# Swapping side chains on a minibinder for an Allobaculum gamma-glutamylcyclotransferase family protein

The starting design is a helical minibinder of 89 residues that lays its third helix across strands and loops of the target.

Starting design: MSLTEKQIDELIKSLKKLFKKKKDVSQKDIDDIVKNFFKNNKDIDEDDYKMIKFILWEMAFDHNDGESSLEEQLDKLRKLLEKEFKENQ

Target: MKYYAAYGSNLHLEQMKERCPNAIPIGTARLADWKLVFKGDKGEFYLSIVPKQGAFADAGIWQVDAQDEAALDEYEEYPALYKKFTLDLPVSFFDGHRESLPVFLYAIPLGFADGRPEEEYVQICEAGCHDFSLDPAPLFAALERVPAQTGQKS

The two are predicted to dock like this:
Amino acid sequence: MKYYAAYGSNLHLEQMKERCPNAIPIGTARLADWKLVFKGDKGEFYLSIVPKQGAFADAGIWQVDAQDEAALDEYEEYPALYKKFTLDLPVSFFDGHRESLPVFLYAIPLGFADGRPEEEYVQICEAGCHDFSLDPAPLFAALERVPAQTGQKS
Amino acid sequence: MSLTEKQIDELIKSLKKLFKKKKDVSQKDIDDIVKNFFKNNKDIDEDDYKMIKFILWEMAFDHNDGESSLEEQLDKLRKLLEKEFKENQ
């Protein structure tokens, strides 16, 4: 049994129940000093995270079993490119207690391009934010940076 | 948010030594390299620390996957470090 931090479409309870039927939503955690970005290739872009002091994203925390993790690994490999890592996050459980837990997350490798996602994907991520009672502002901030800002390089 | 070429070379050298010694590199192995790097490079701020660690975590995953040569892995590392830590060009 492990803890999984979802910050994108796997926040959406209806979709996650289909993907990982044994997964249990247990709380939320702030990804302090991480920034949401859209990355991908071949015109398909999805949420990822990168370190950025002062930024934040919020995650829904799932308790998952080995079957659920295997299913997540399969979904996250489409487009075959998410990497998996572990963080210690201060989790706020729905029952009211707080605990620092090791959680695993996925991120798209840094070498992939930034780009604008399909509107339907954003709608699923927004629904997931509402499912976990999370503010979708970081999602929309990430969306504002692409593609309307694609030609601006610092 | 910049690293000198010497600092980039130091990170590459440390990771090369680790990858030659271990077939399966843990996240802790990477964290130890990064902590030691920052002890020797105290002018690097916490934001750069976090990004360097994130880059090296990706490199460990690629190494453990076994699909690329050591030379290819180290070339990718240099390119990522230069992309993230060169002055904006």

The binder's Phe54 sits among the target's Trp34, Val50, Pro51, Phe85, Ala107 and Leu110. Nearby, binder Trp57 rests on target Phe85 and Leu87, while binder Lys50 and Asp62 form salt bridges with target Asp33 and Lys83. From helix 2, Gln27 hydrogen-bonds to the backbone of target Thr86.

All structures and binding changes here are computed, and none is confirmed by measurement. Each round makes swaps in the template, the best binder so far.

## Round 1: M51E + F61Q

What do these swaps do to target engagement?

Result: Probably no change. Glu51 keeps methionine's contact with target Pro51 and adds Leu110. Gln61 lies against target Lys83, as phenylalanine does, and its amide also hydrogen-bonds to the Lys84 backbone. However, the binder shifts, taking Phe54 off target Pro51 and Trp57 off target Leu87. Gains and losses may cancel, and the template stays.

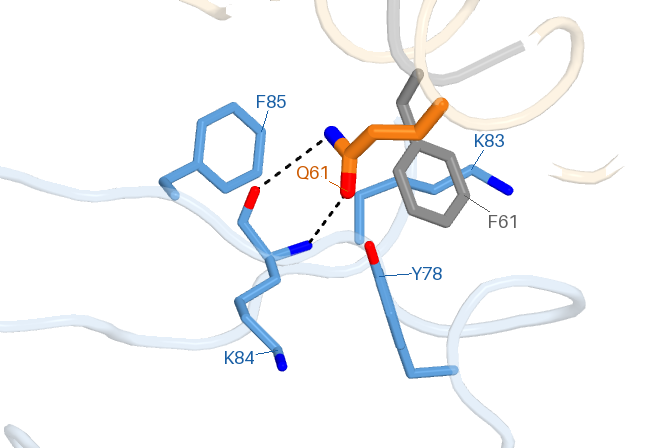
F61Q beside target Lys83 and Lys84, with the old side chain gray, the new one orange and target residues blue. Each close-up shows one of several predicted models, with close polar atoms joined by dashes; the text goes by what most predictions agree on, which may be fewer bonds.

## Round 2: M51P + F54L

Which way does affinity move?

Result: Sharply downward, by prediction, with no reliable placement on the target. Leucine may underfill the hydrophobic site around Phe54, and proline at 51 removes a backbone hydrogen bond within helix 3. Either could be responsible.

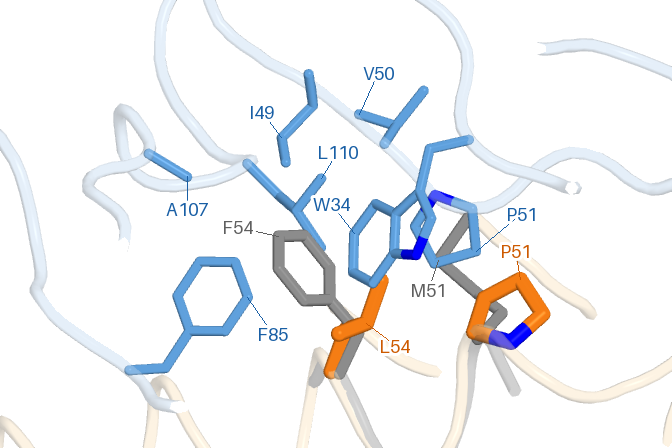
M51P + F54L laid onto the template's pose, near target Trp34, Pro51 and Phe85.

## Round 3: Q27I + M51W

Does this pair affect binding at all?

Result: Yes, it greatly weakens predicted binding, and the docking becomes uncertain. Isoleucine cannot make Gln27's side-chain hydrogen bond to target Thr86, and tryptophan may be too bulky against target Pro51.

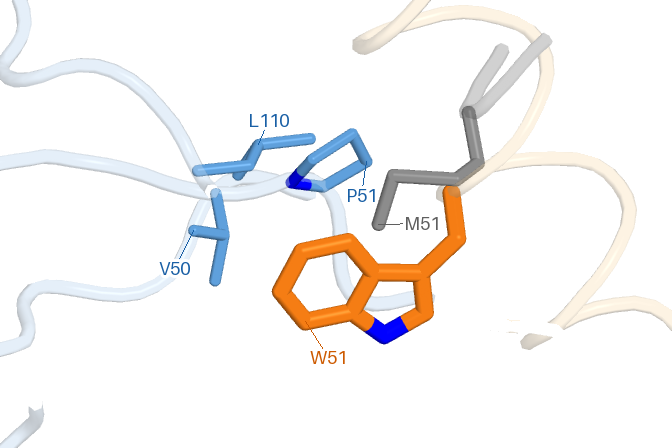
M51W with target Val50, Pro51 and Leu110.

## Round 4: K50A + W57Y + E58D + F61P

Is this variant better or worse than the template?

Result: Far worse, as modelled, with no dependable pose. Ala50 cannot pair with target Asp33, Tyr57 offers a smaller ring, and Asp58 may fall short of the target Leu110 backbone that Glu58 bonds to. Pro61 probably also distorts the helix.

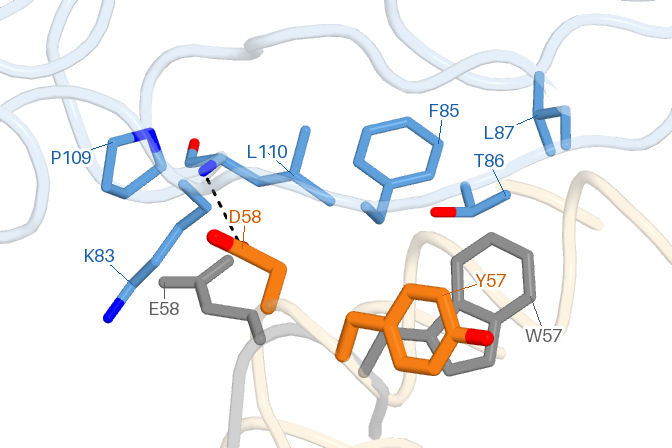
W57Y + E58D near target Phe85, Leu87 and Leu110.

## Round 5: K50P + F54K

What happens to affinity with these swaps?

Result: Predicted affinity falls steeply, and no convincing complex forms. Lys54 would bring a charge into a hydrophobic site, while Pro50 gives up the salt bridge to target Asp33 and may strain the helix.

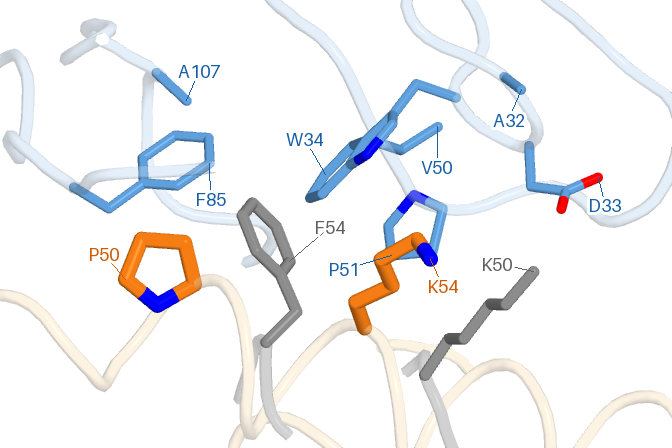
K50P + F54K near target Asp33, Trp34 and Phe85.

## Round 6: Q27K + D47P + D62N + N88L

What is the consequence for engagement?

Result: Probably much weaker engagement, with the binder's position unresolved. Binder Asn88 has no steady contact to lose, so the likelier causes are disturbed contacts with target Thr86 (Q27K), Gln53 (D47P) and Lys83 (D62N, which removes the pairing charge).

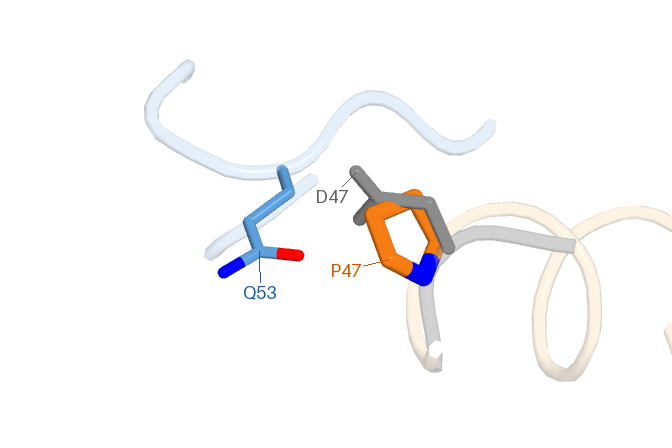
D47P laid onto the template's pose, beside target Gln53.

## Round 7: F61Q + E67M

In which direction does affinity go?

Result: Strongly upward, by prediction. Gln61 again adds a hydrogen bond to the target Lys84 backbone. Binder Trp57 bonds there too, though it leaves target Leu87, and binder Glu58 and Asp65 gain contact with target Lys83 and Pro79.

Loop residue 67 has no steady contact before or after. Since F61Q also appears in the neutral round 1, it cannot take sole credit: Glu51 may offset it there, or Met67 may help indirectly here. This variant becomes the template.

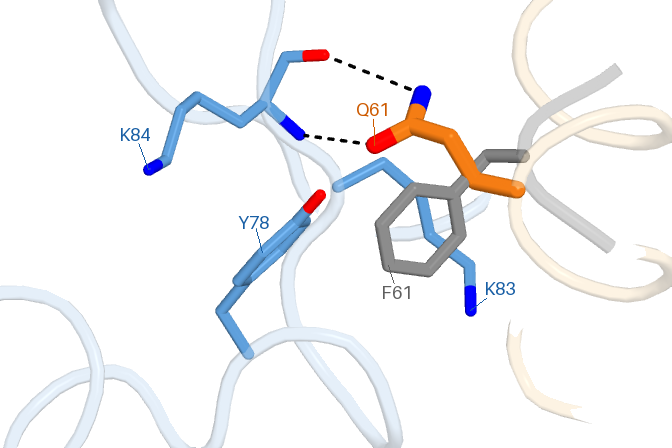
F61Q with target Tyr78, Lys83 and Lys84.

## Round 8: D47F + M51Q

Do these swaps do anything to binding?

Result: Yes, they weaken it in the prediction. Phe47 spreads over target Asp33, Pro51, Lys52 and Gln53, but forfeits the hydrogen bond that Asp47 makes to the Gln53 backbone in this template. Gln51 stays on target Pro51, while binder Glu58 leaves target Lys83. Wider contact with this largely polar patch apparently does not make up for the losses.

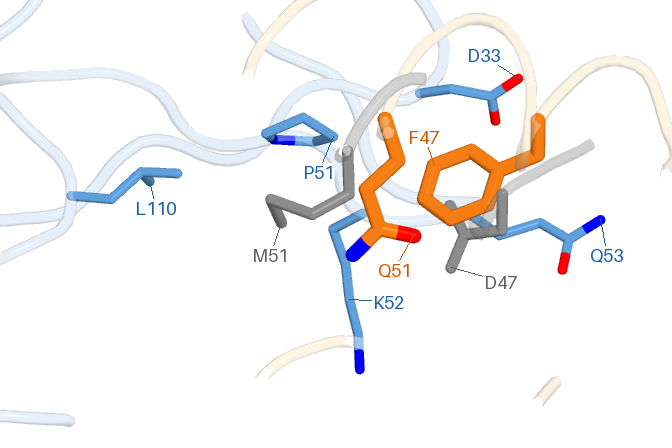
D47F + M51Q near target Asp33, Pro51, Lys52 and Gln53.

## Round 9: K50V + E58Q + D65S + E84S

How does this variant compare with the template?

Result: It is predicted to bind far worse, and cannot be placed reliably. Four charged residues go at once, disturbing contacts with target Asp33, Lys83, Pro79 and Leu110. Valine and serine are also poorer helix formers. No single cause stands out.

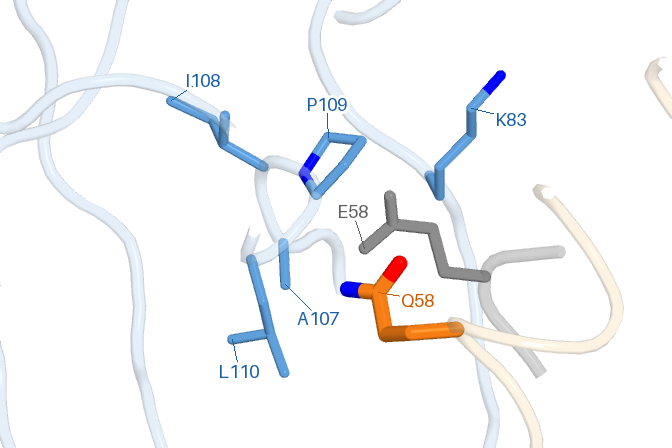
E58Q near target Lys83, Pro109 and Leu110.

## Round 10: K50M + E58L + M59D + D65A

What becomes of affinity?

Result: Predicted affinity rises. Met50 trades the salt bridge to target Asp33 for packing on target Pro51. Leu58 gives up the hydrogen bond to target Leu110, but keeps Lys83 and Pro109 and adds Ala107. Ala65 only grazes target Pro79, and residue 59 stays out of contact.

Binder Met51, Phe54 and Met67 also gain contact with target Leu110, Val50 and Ala80, respectively. Nonpolar side chains seem to suit this nonpolar surface, though no swap is isolated. All four carry forward.

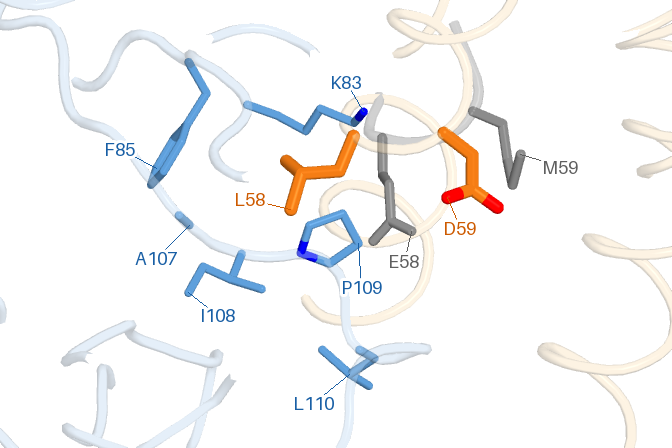
E58L + M59D near target Lys83, Ala107 and Pro109.

## Round 11: Q61A + D62E

How does target engagement respond?

Result: It is probably weaker. Ala61 still touches target Lys83 but cannot bond to the Lys84 backbone, and binder Trp57 loses its bond there too. Glu62 keeps the charge yet loses the salt bridge to target Lys83, suggesting that length matters. Extra packing by Trp57 apparently does not compensate.

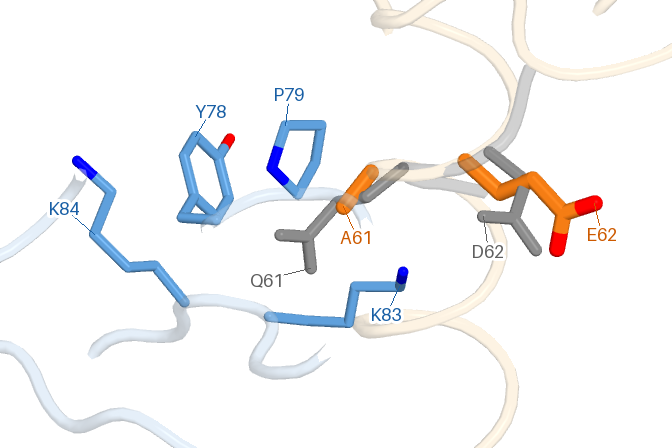
Q61A + D62E beside target Lys83 and Lys84.

## Round 12: M51S + L58Q + Q61R + A65L

Which way does affinity shift?

Result: Far downward, as computed, with no trustworthy pose. Ser51 and Gln58 offer less nonpolar surface to the target's Pro51 and Pro109. Arg61 would put a positive charge beside target Lys83, and Leu65 adds bulk near target Pro79. Any of these may contribute.

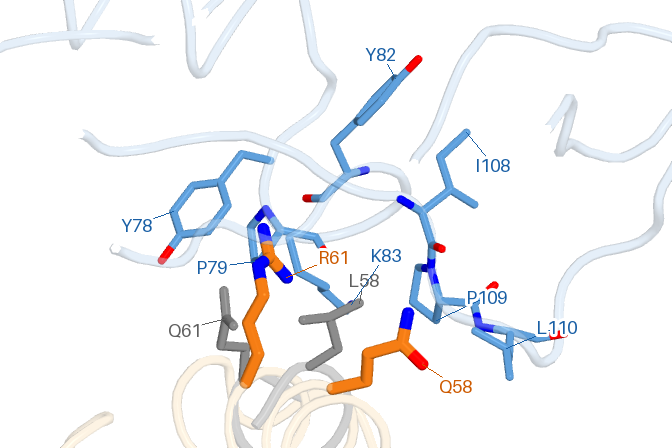
L58Q + Q61R laid onto the template's pose, near target Lys83 and Pro109.

## Round 13: L58D + D59E

Does this pair alter binding?

Result: Yes, modelled binding weakens. Asp58 touches target Lys83 and Pro109 but loses leucine's contact with Ala107, and binder Phe54 slips off target Val50. Residue 59 has no steady contact either way, so the short, charged side chain at 58 is the likelier cause.

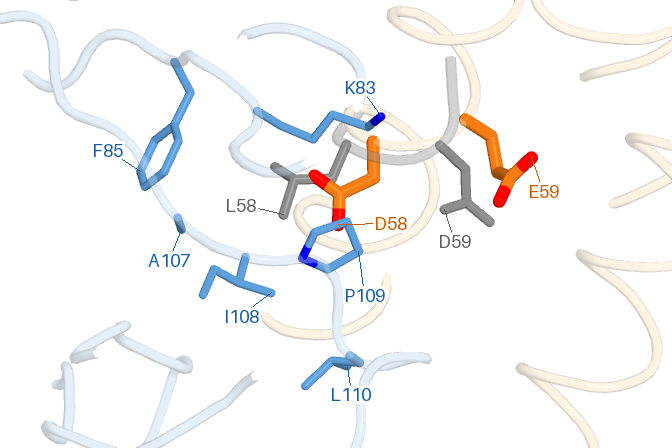
L58D + D59E near target Lys83, Ala107 and Pro109.

## Round 14: D62Y + M67Q

Does this variant bind better or worse than the template?

Result: Far worse, by prediction. Tyr62 leans on target Lys83 but cannot form a salt bridge, and Gln67 loses methionine's contact with target Ala80. Both changes probably loosen this end of the interface.

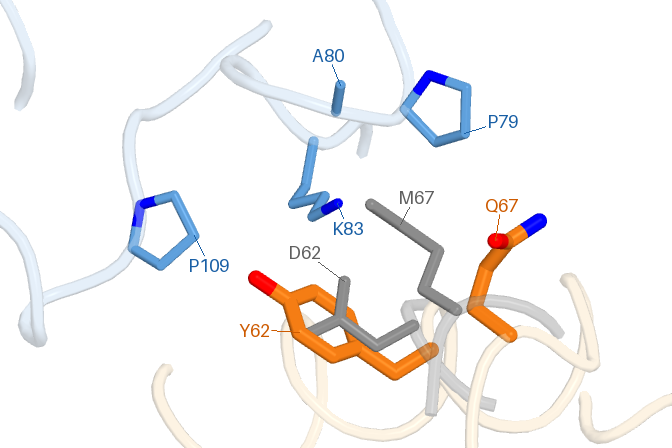
D62Y + M67Q near target Ala80 and Lys83.

## Round 15: Q73L + L77I

What happens to affinity with these swaps in helix 4?

Result: Predicted affinity rises, although neither position steadily touches the target before or after. Binder Trp57 and Leu58 gain contact with target Leu87 and Phe85. Meanwhile, binder Met51 and Phe54 leave target Leu110, and Trp57 loses its backbone bond. These contacts do not clearly explain the gain, which may come from the binder's internal packing. This is the new template.

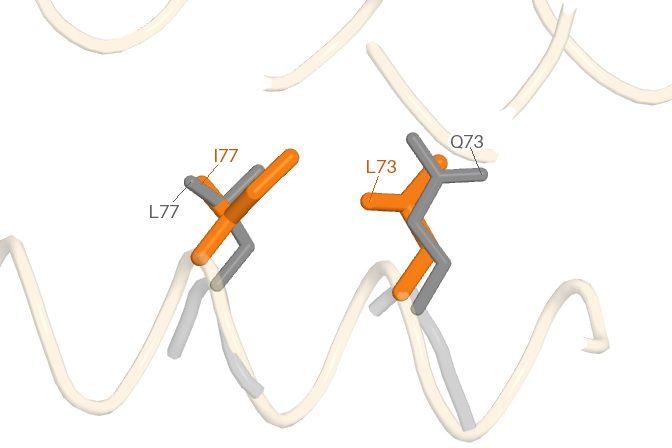
Q73L + L77I, with no target residue close enough to be drawn.

## Round 16: M51F + L58E

What follows for engagement?

Result: Probably much weaker engagement. Phe51 adds target Leu110 to its contact with Pro51. Glu58 restores the hydrogen bond to target Leu110 but loses leucine's packing on Phe85 and Ala107. Binder Gln27 and Phe54 also lose packing. The added hydrogen bonding apparently cannot replace it, though the larger Phe51 may share the blame.

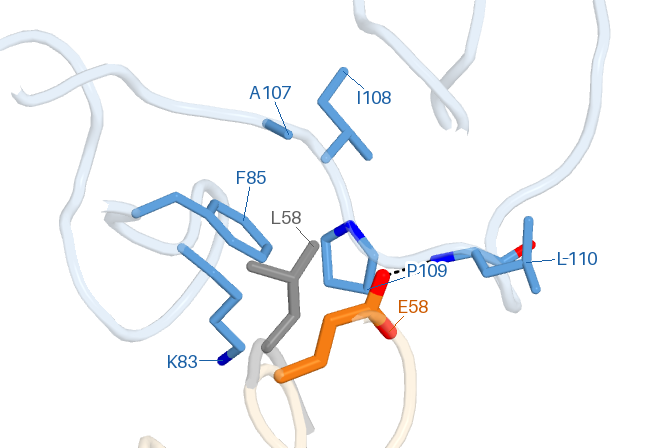
L58E near target Phe85, Ala107 and Leu110.

## Round 17: Q27E + M51D + I55V + D62E

Where does affinity move?

Result: Steeply downward, by prediction, and the pose is uncertain. Glu27 lacks the amide that can donate a hydrogen bond to the target Thr86 backbone. Asp51 puts a charge against target Pro51, Val55 has less reach toward target Leu110, and D62E may again break the salt bridge.

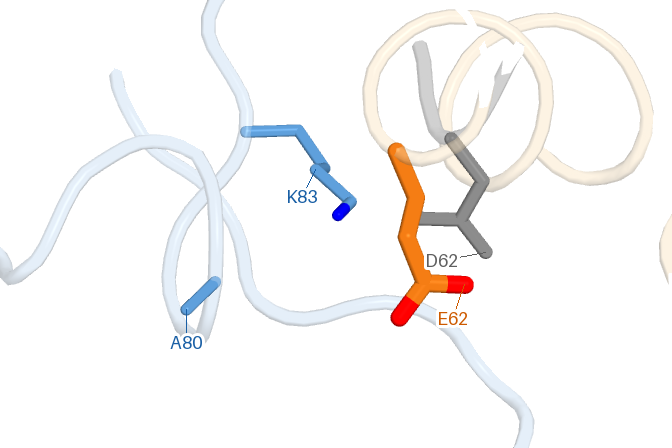
D62E laid onto the template's pose, near target Ala80 and Lys83.

## Round 18: D47F + M51R

Do these swaps change binding at all?

Result: Not really, they are predicted to be neutral. Phe47 covers the same patch as in round 8, but Asp47 in this template has no hydrogen bond to give up, which may explain the milder outcome. Arg51 keeps the contact with target Pro51, plausibly through its long carbon chain. Binder Phe54 and Trp57 exchange some contacts for others, and the template stays.

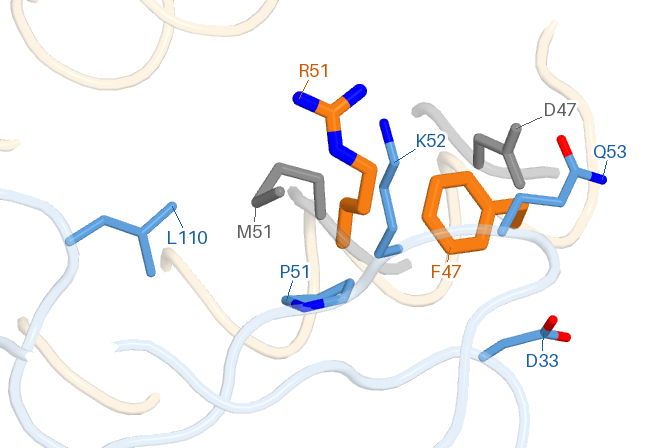
D47F + M51R near target Asp33, Pro51, Lys52 and Gln53.

## The best design and what the target wants

The best design comes from round 15 and carries K50M + E58L + M59D + F61Q + D65A + E67M + Q73L + L77I. It is predicted to bind far better than the start, with a confidently modelled interface.

Final design: MSLTEKQIDELIKSLKKLFKKKKDVSQKDIDDIVKNFFKNNKDIDEDDYMMIKFILWLDAQDHNAGMSSLEELLDKIRKLLEKEFKENQ

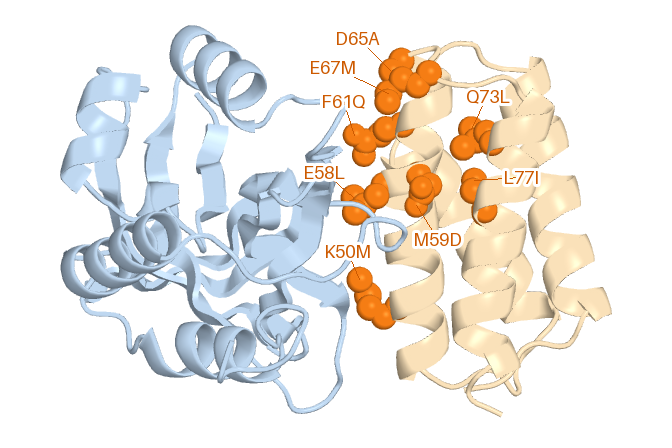
The final complex, with the target pale blue, the binder pale orange and side chains that differ from the start as orange spheres.

The predictions favor a hydrophobic face on helix 3, although swaps come in groups and individual roles remain inferences. Aromatic Phe54 and Trp57 cover the target's strands around Phe85. Nonpolar Met50 lies on target Trp34 and Pro51, and Leu58 on target Phe85, Ala107 and Pro109.

Around this face, they favor well-fitted polar partners: Gln27 and Gln61 for the target backbone at Thr86 and Lys84, and short, acidic Asp62 for target Lys83. Met67 covers target Pro79 and Ala80, and the nonpolar pair Leu73 and Ile77 seems to help from outside the interface. Position 51 can accept long, flexible side chains, even charged ones.

The predictions argue against proline in helix 3, replacing the aromatics at 54 and 57, returning an acid to 58, and altering Gln27 or Asp62. Extra contact alone, as Phe47 provides, brings no predicted gain.